Biochemist: The target is an MPN domain-containing protein, with this sequence: MNQYPAPYLSLKKETLSTLFEDISQRPDIEACGVLLGSIDAHGNWHVDQAYPLRNTAASPVYFEFAPDELLQIELLSPGQVIGVYHSHPTGFPRASATDCENMQRVNQDQQIPWAWIIIRGPFDAASLHTMHGEITPSSMIAYHHFECTGLKIIPIVIQSS

The starting minibinder is: SRFDVNAMLLKLFREYKKLLIEDGISFDAEAVREKVKGYSKEDADEIVEVVKKFVEKLKEMLQ

Structural biologist: Every structure and every change in binding here is computed rather than measured.

Biochemist: Should I expect the binder mutation R2A to leave binding intact, or change it?

Structural biologist: Leave it intact, by prediction. In the binder's first helix, alanine rests against target E64 as arginine does, so the long, charged side chain seems dispensable. Binder K17 also picks up target P78. The starting design remains the incumbent, our best so far.

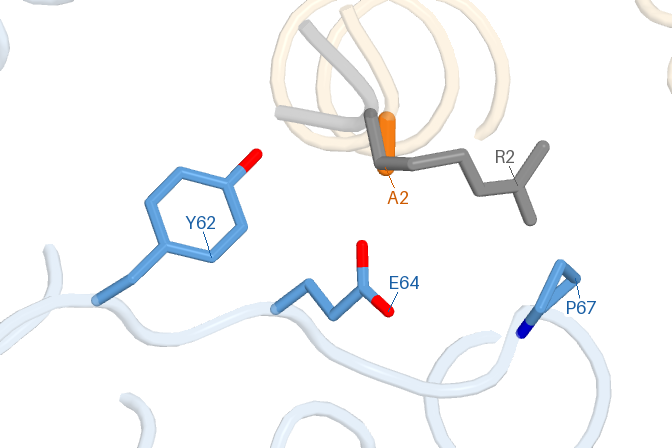
R2A is shown near target Y62, E64 and P67, with the old side chain gray, the new one orange and target residues blue. These views use one predicted model apiece and draw its polar contacts as dashes; a bond that most other predictions lack is treated as absent in the text.

Biochemist: Where does the F13N mutant land relative to the incumbent?

Structural biologist: Far below it in predicted binding. Binder F13, on the first helix, lies against L70, L71 and E74 of a target helix. The mutant has no reliable modelled complex, but a small polar amide is probably a poor substitute for a ring covering those leucines.

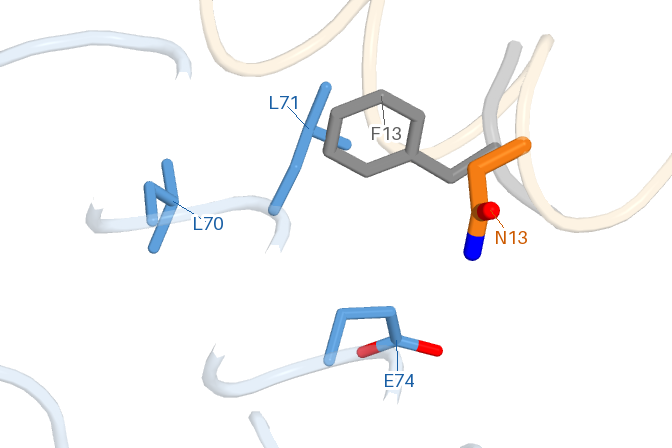
F13N is shown with target L70, L71 and E74.

Biochemist: Quick sanity check on F3Y: gain, loss, or wash?

Structural biologist: A predicted wash. Binder F3 nestles among target F63, F65, V84, N102, V106, W114 and W116. Tyrosine keeps F63, N102 and W116 and hydrogen-bonds to target H86, while binder M8 gains target Q110. The new interactions may offset the lost hydrophobic packing. Phenylalanine stays.

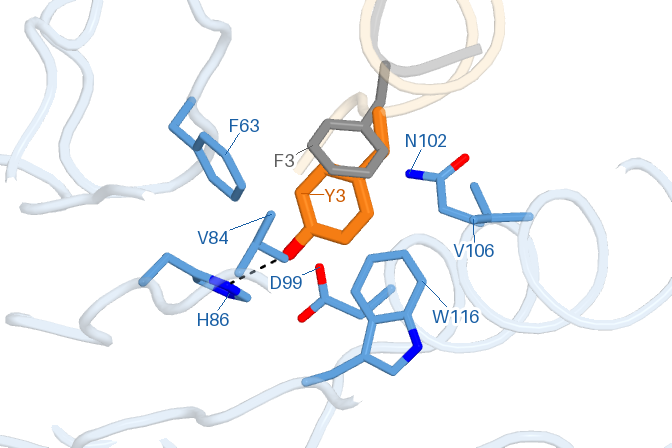
F3Y is shown among target F63, V84, H86, D99, N102, V106 and W116.

Biochemist: True or false: relative to the incumbent, R2M would favor binding.

Structural biologist: False; predicted binding is essentially unaffected. Methionine still touches target E64, and binder M8 again meets target Q110. Arginine, alanine and methionine fare alike, suggesting that position 2 demands little.

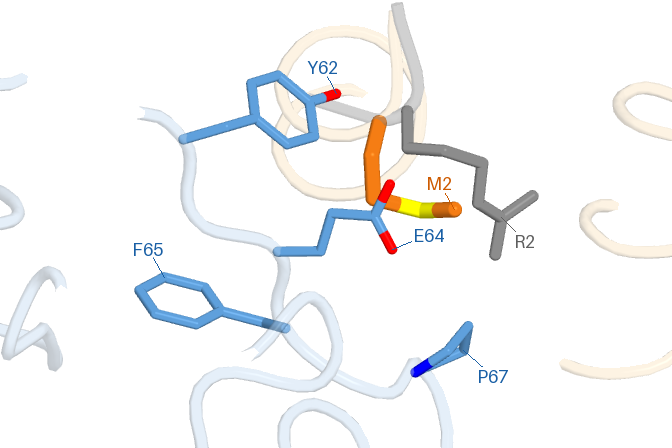
R2M is shown beside target Y62, E64, F65 and P67.

Biochemist: Should I expect K57L to change binding?

Structural biologist: No, expect it to stay about the same. Binder K57, on the third helix, leans on target L71 and L75, whereas leucine reaches only L75. Lysine's hydrocarbon stem may already supply whatever packing is useful here.

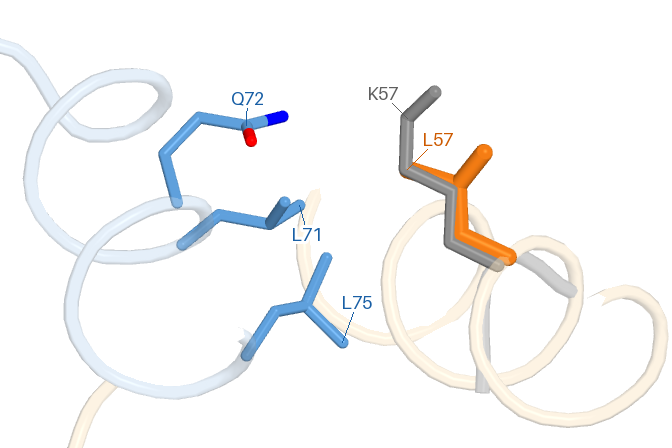
K57L is shown with target L71, Q72 and L75.

Biochemist: And where does K57E land?

Structural biologist: On par with the incumbent, as computed. Glutamate also keeps target L75 and loses L71. Elsewhere, binder L10 gains target L70, binder K17 gains target P78, and binder E46 leaves target P67. Charge at position 57 seems unimportant, and the incumbent stands.

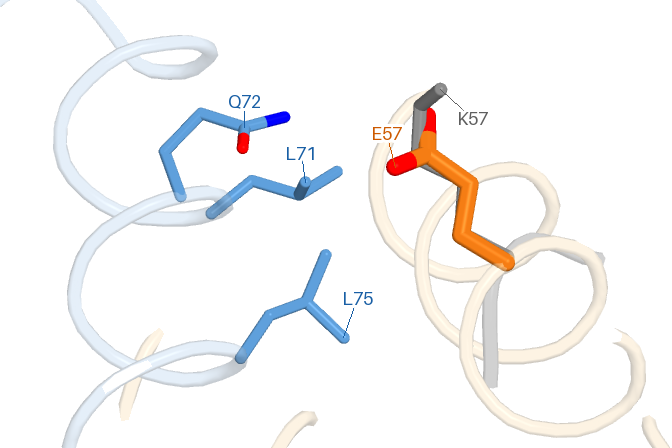
K57E is shown with target L71, Q72 and L75.

Biochemist: Is K53W a gain, a loss, or a wash?

Structural biologist: A predicted loss. Binder K53, on the third helix, forms a salt bridge with target D68 and lies against target L71. The mutant's placement is too uncertain to read contacts from, but tryptophan cannot supply that positive charge, and its bulk may fit poorly.

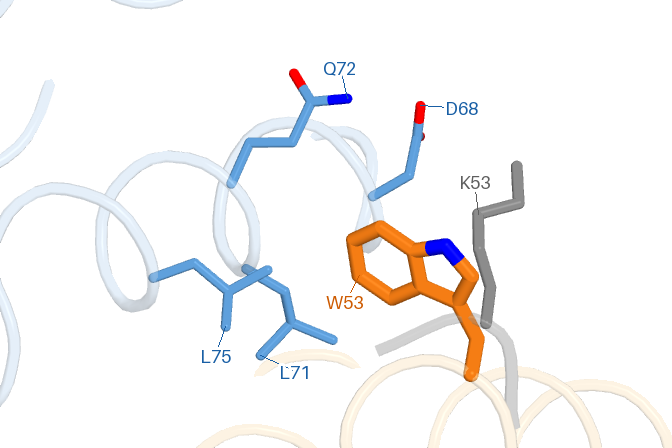
K53W is shown near target D68, L71, Q72 and L75.

Biochemist: True or false: F54L would favor binding.

Structural biologist: False; it is predicted to disfavor binding. Binder F54 spreads from the third helix across target L71, E74 and L75. No dependable bound arrangement emerges with leucine, so I can only infer that hydrophobicity without the broad ring is insufficient.

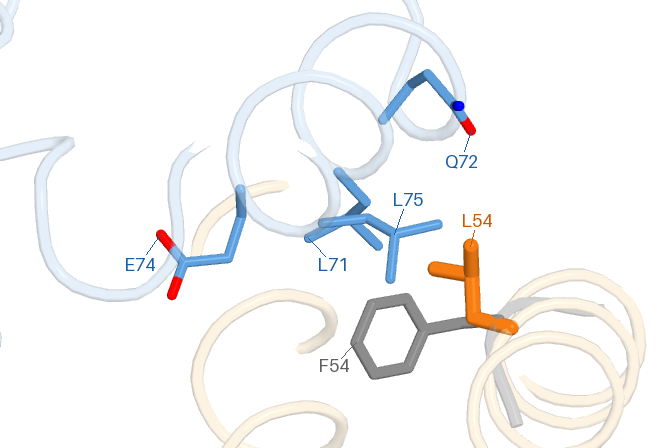
F54L is shown with target L71, Q72, E74 and L75.

Biochemist: Should I expect K53Q/L58R to leave binding intact, or change it?

Structural biologist: Expect a change for the worse. Glutamine removes the charge that pairs with target D68, while arginine puts a charge where binder L58 only grazes target L75. The mutant cannot be placed with confidence. Losing the salt bridge would fit the K53W result too, but either mutation could be responsible.

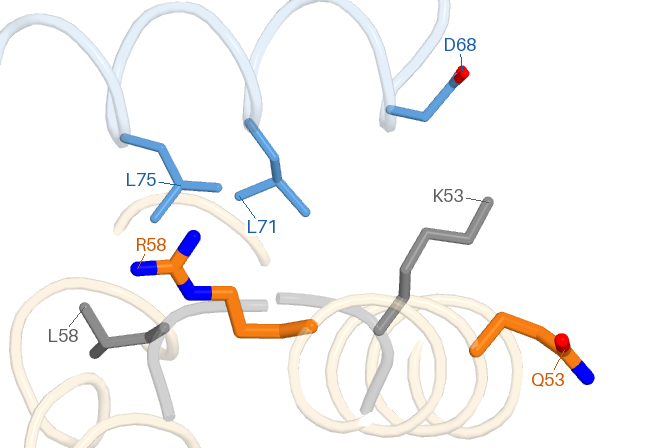
K53Q/L58R is shown with target D68, L71 and L75.

Biochemist: Where does D4A land relative to the incumbent?

Structural biologist: Above it in predicted binding, so it becomes the incumbent. Binder D4, on the first helix, has a salt bridge with target R105. Alanine gives that up but still touches R105, and its backbone hydrogen-bonds to target Q110. Binder M8 also gains Q110, while binder K57 loses target L71. Alanine favors helices and costs less to shield from water than aspartate, which may outweigh the lost charge pair.

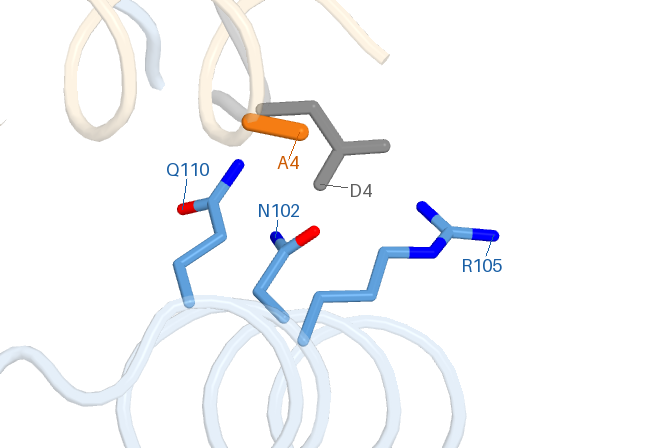
D4A is shown beside target N102, R105 and Q110.

Biochemist: Quick check on M8E/K57E, added to D4A: gain, loss, or wash?

Structural biologist: A wash in the predictions, so neither is kept. Binder position 8 trades packing against target Q110 for a hydrogen bond to it. Position 57 retains target L75 but loses the hydrogen bond that lysine makes to target Q72 in this incumbent. The changes may each be minor, or may cancel.

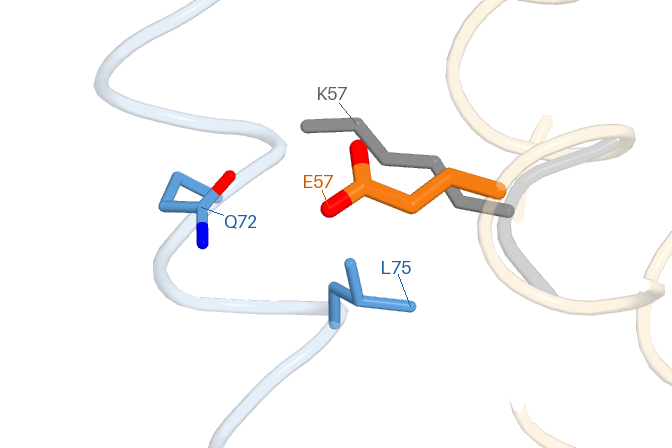
The K57E mutation is shown with target Q72 and L75.

Biochemist: True or false: F54S would improve on the incumbent.

Structural biologist: False; modelled binding weakens. Binder F54 now covers target D68, L71, Q72 and L75, and serine reaches only L71. The salt bridge from binder K53 to target D68 also disappears, though one forms between binder K17 and target E74. Together with F54L, this suggests that the site needs a large nonpolar face.

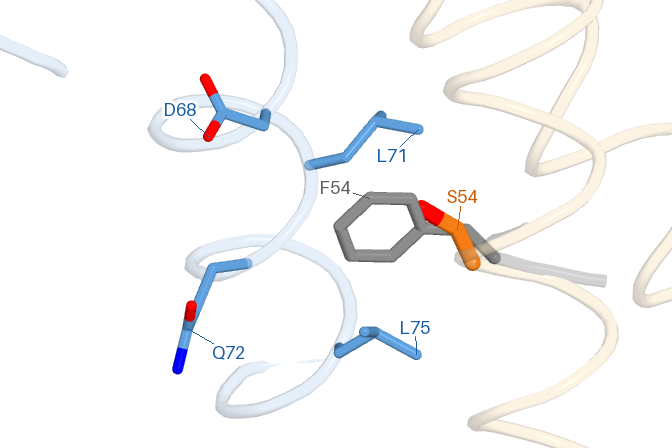
F54S is shown with target D68, L71, Q72 and L75.

Biochemist: Should I expect V50F to leave binding intact?

Structural biologist: Yes, it is computed to be about level. Binder V50, on the third helix, touches target L71. Phenylalanine meets target P67 and D68 instead, and binder K57 regains L71. The extra bulk seems to shift the packing without improving it, so valine stays.

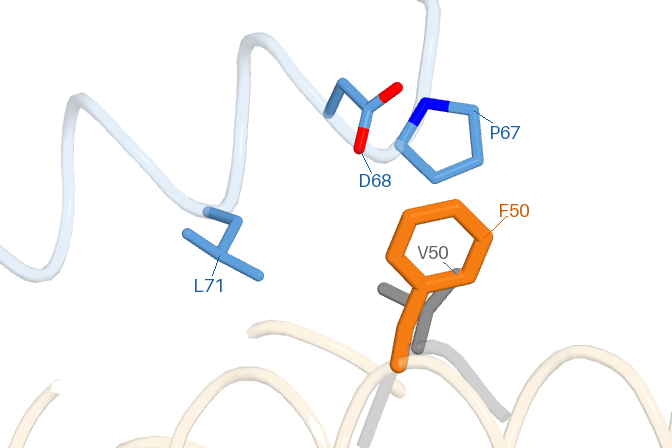
V50F is shown near target P67, D68 and L71.

Biochemist: Where does the L10V mutant land?

Structural biologist: Far above the incumbent in predicted binding, and it is carried forward with D4A. Binder L10, on the first helix, contacts target L71, E74, V81 and W114; valine contacts target L70 and E74. Binder A7 gains target I112, and binder N6 loses its hydrogen bond to the backbone of target F65. A shorter side chain might let this particular sequence settle better, but the contacts don't explain so large a gain.

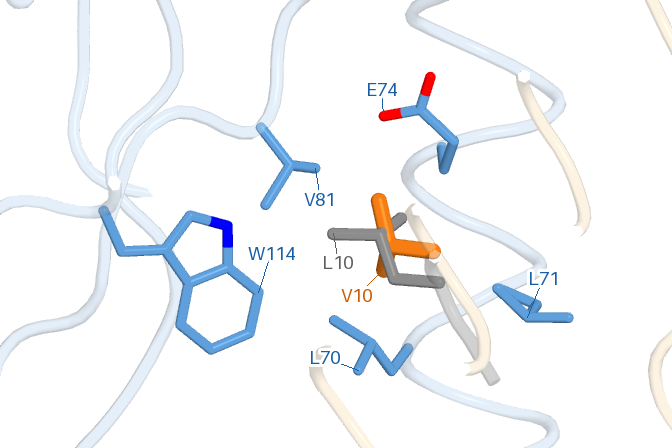
L10V is shown among target L70, L71, E74, V81 and W114.

Biochemist: Gain, loss, or wash for L9M?

Structural biologist: A predicted gain, and it joins the incumbent. Both side chains reach from the first helix to target P67 and L71. The differences lie elsewhere: binder F3 recovers target V84, V106 and W114, while binder N6, A7 and R14 lose packing against target L70, I112 and E74, respectively. Flexible, unbranched methionine may let the helix seat F3 more fully in its pocket.

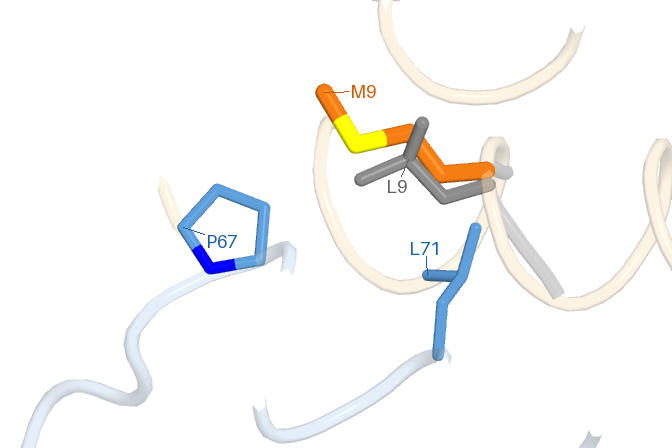
L9M is shown with target P67 and L71.

Biochemist: True or false: relative to the incumbent, K17R/S26D would favor binding.

Structural biologist: True, as modelled, and both are kept. Binder K17 has a salt bridge to target E74 and a hydrogen bond to its backbone; arginine instead lies against target P78. Binder R14 shifts its packing from target Q80 to G79. Position 26, in a binder loop, makes no consistent target contact with either side chain. A better fit along the target loop is plausible, but so is an indirect effect of the aspartate, so neither mutation gets the credit alone.

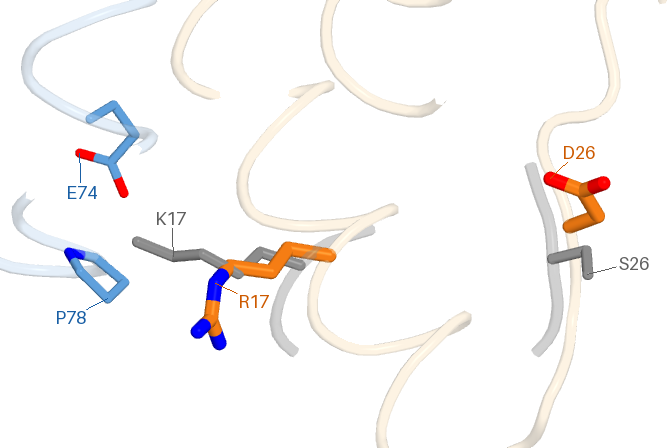
K17R/S26D is shown with target E74 and P78.

Biochemist: Should I expect V10L, putting leucine back, to leave binding intact or change it?

Structural biologist: Leave it intact, the prediction says, so the incumbent keeps valine. Binder V10 now touches target L70, E74 and W114, and leucine keeps those and adds target V81. Leucine therefore doesn't look inherently too large. Valine's earlier advantage apparently depends on the surrounding sequence, which now includes L9M and K17R/S26D.

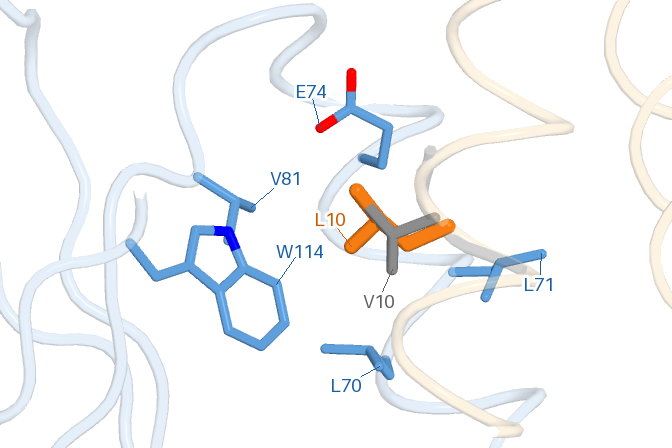
V10L is shown among target L70, L71, E74, V81 and W114.

Biochemist: Which design ranks best overall?

Structural biologist: The one carrying D4A/L9M/L10V/K17R/S26D. Its predicted binding is far better than the starting design's, and its interface is modelled with confidence.

Its sequence is: SRFAVNAMMVKLFREYRKLLIEDGIDFDAEAVREKVKGYSKEDADEIVEVVKKFVEKLKEMLQ

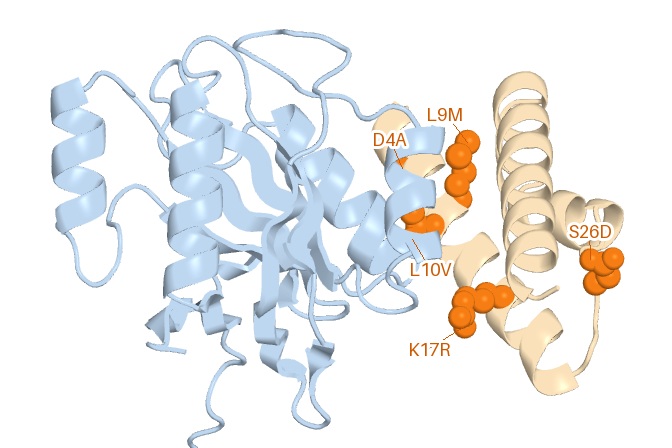
The whole final complex is shown with the target pale blue, the binder pale orange and side chains that differ from the start as orange spheres.

Biochemist: So what does this target want from a binder?

Structural biologist: The predictions favor aromatic anchors on two helices. Binder F3 fills the pocket lined by target F63, F65, V84, V106, W114 and W116, where tyrosine is also tolerated. Binder F13 and F54 cover the target helix around L71 and L75. Polar contacts frame that core: binder K53 pairs with target D68, binder R14 pairs with target E74, and binder N6, K11 and R14 hydrogen-bond to the target backbone. Of those polar residues, only K53 is probed by mutation.

Along the binder's first helix, the predictions favor a small, neutral alanine at 4, a flexible methionine at 9 and an aliphatic residue at 10, where valine matches or beats leucine depending on context. Arginine at 17 and aspartate at 26 are supported only as a pair. Binder positions 2, 50 and 57 accept the substitutions tried without benefit. What the predictions disfavor is swapping the rings at 13 or 54 for smaller side chains, even leucine at 54, and, most likely, giving up the positive charge at 53.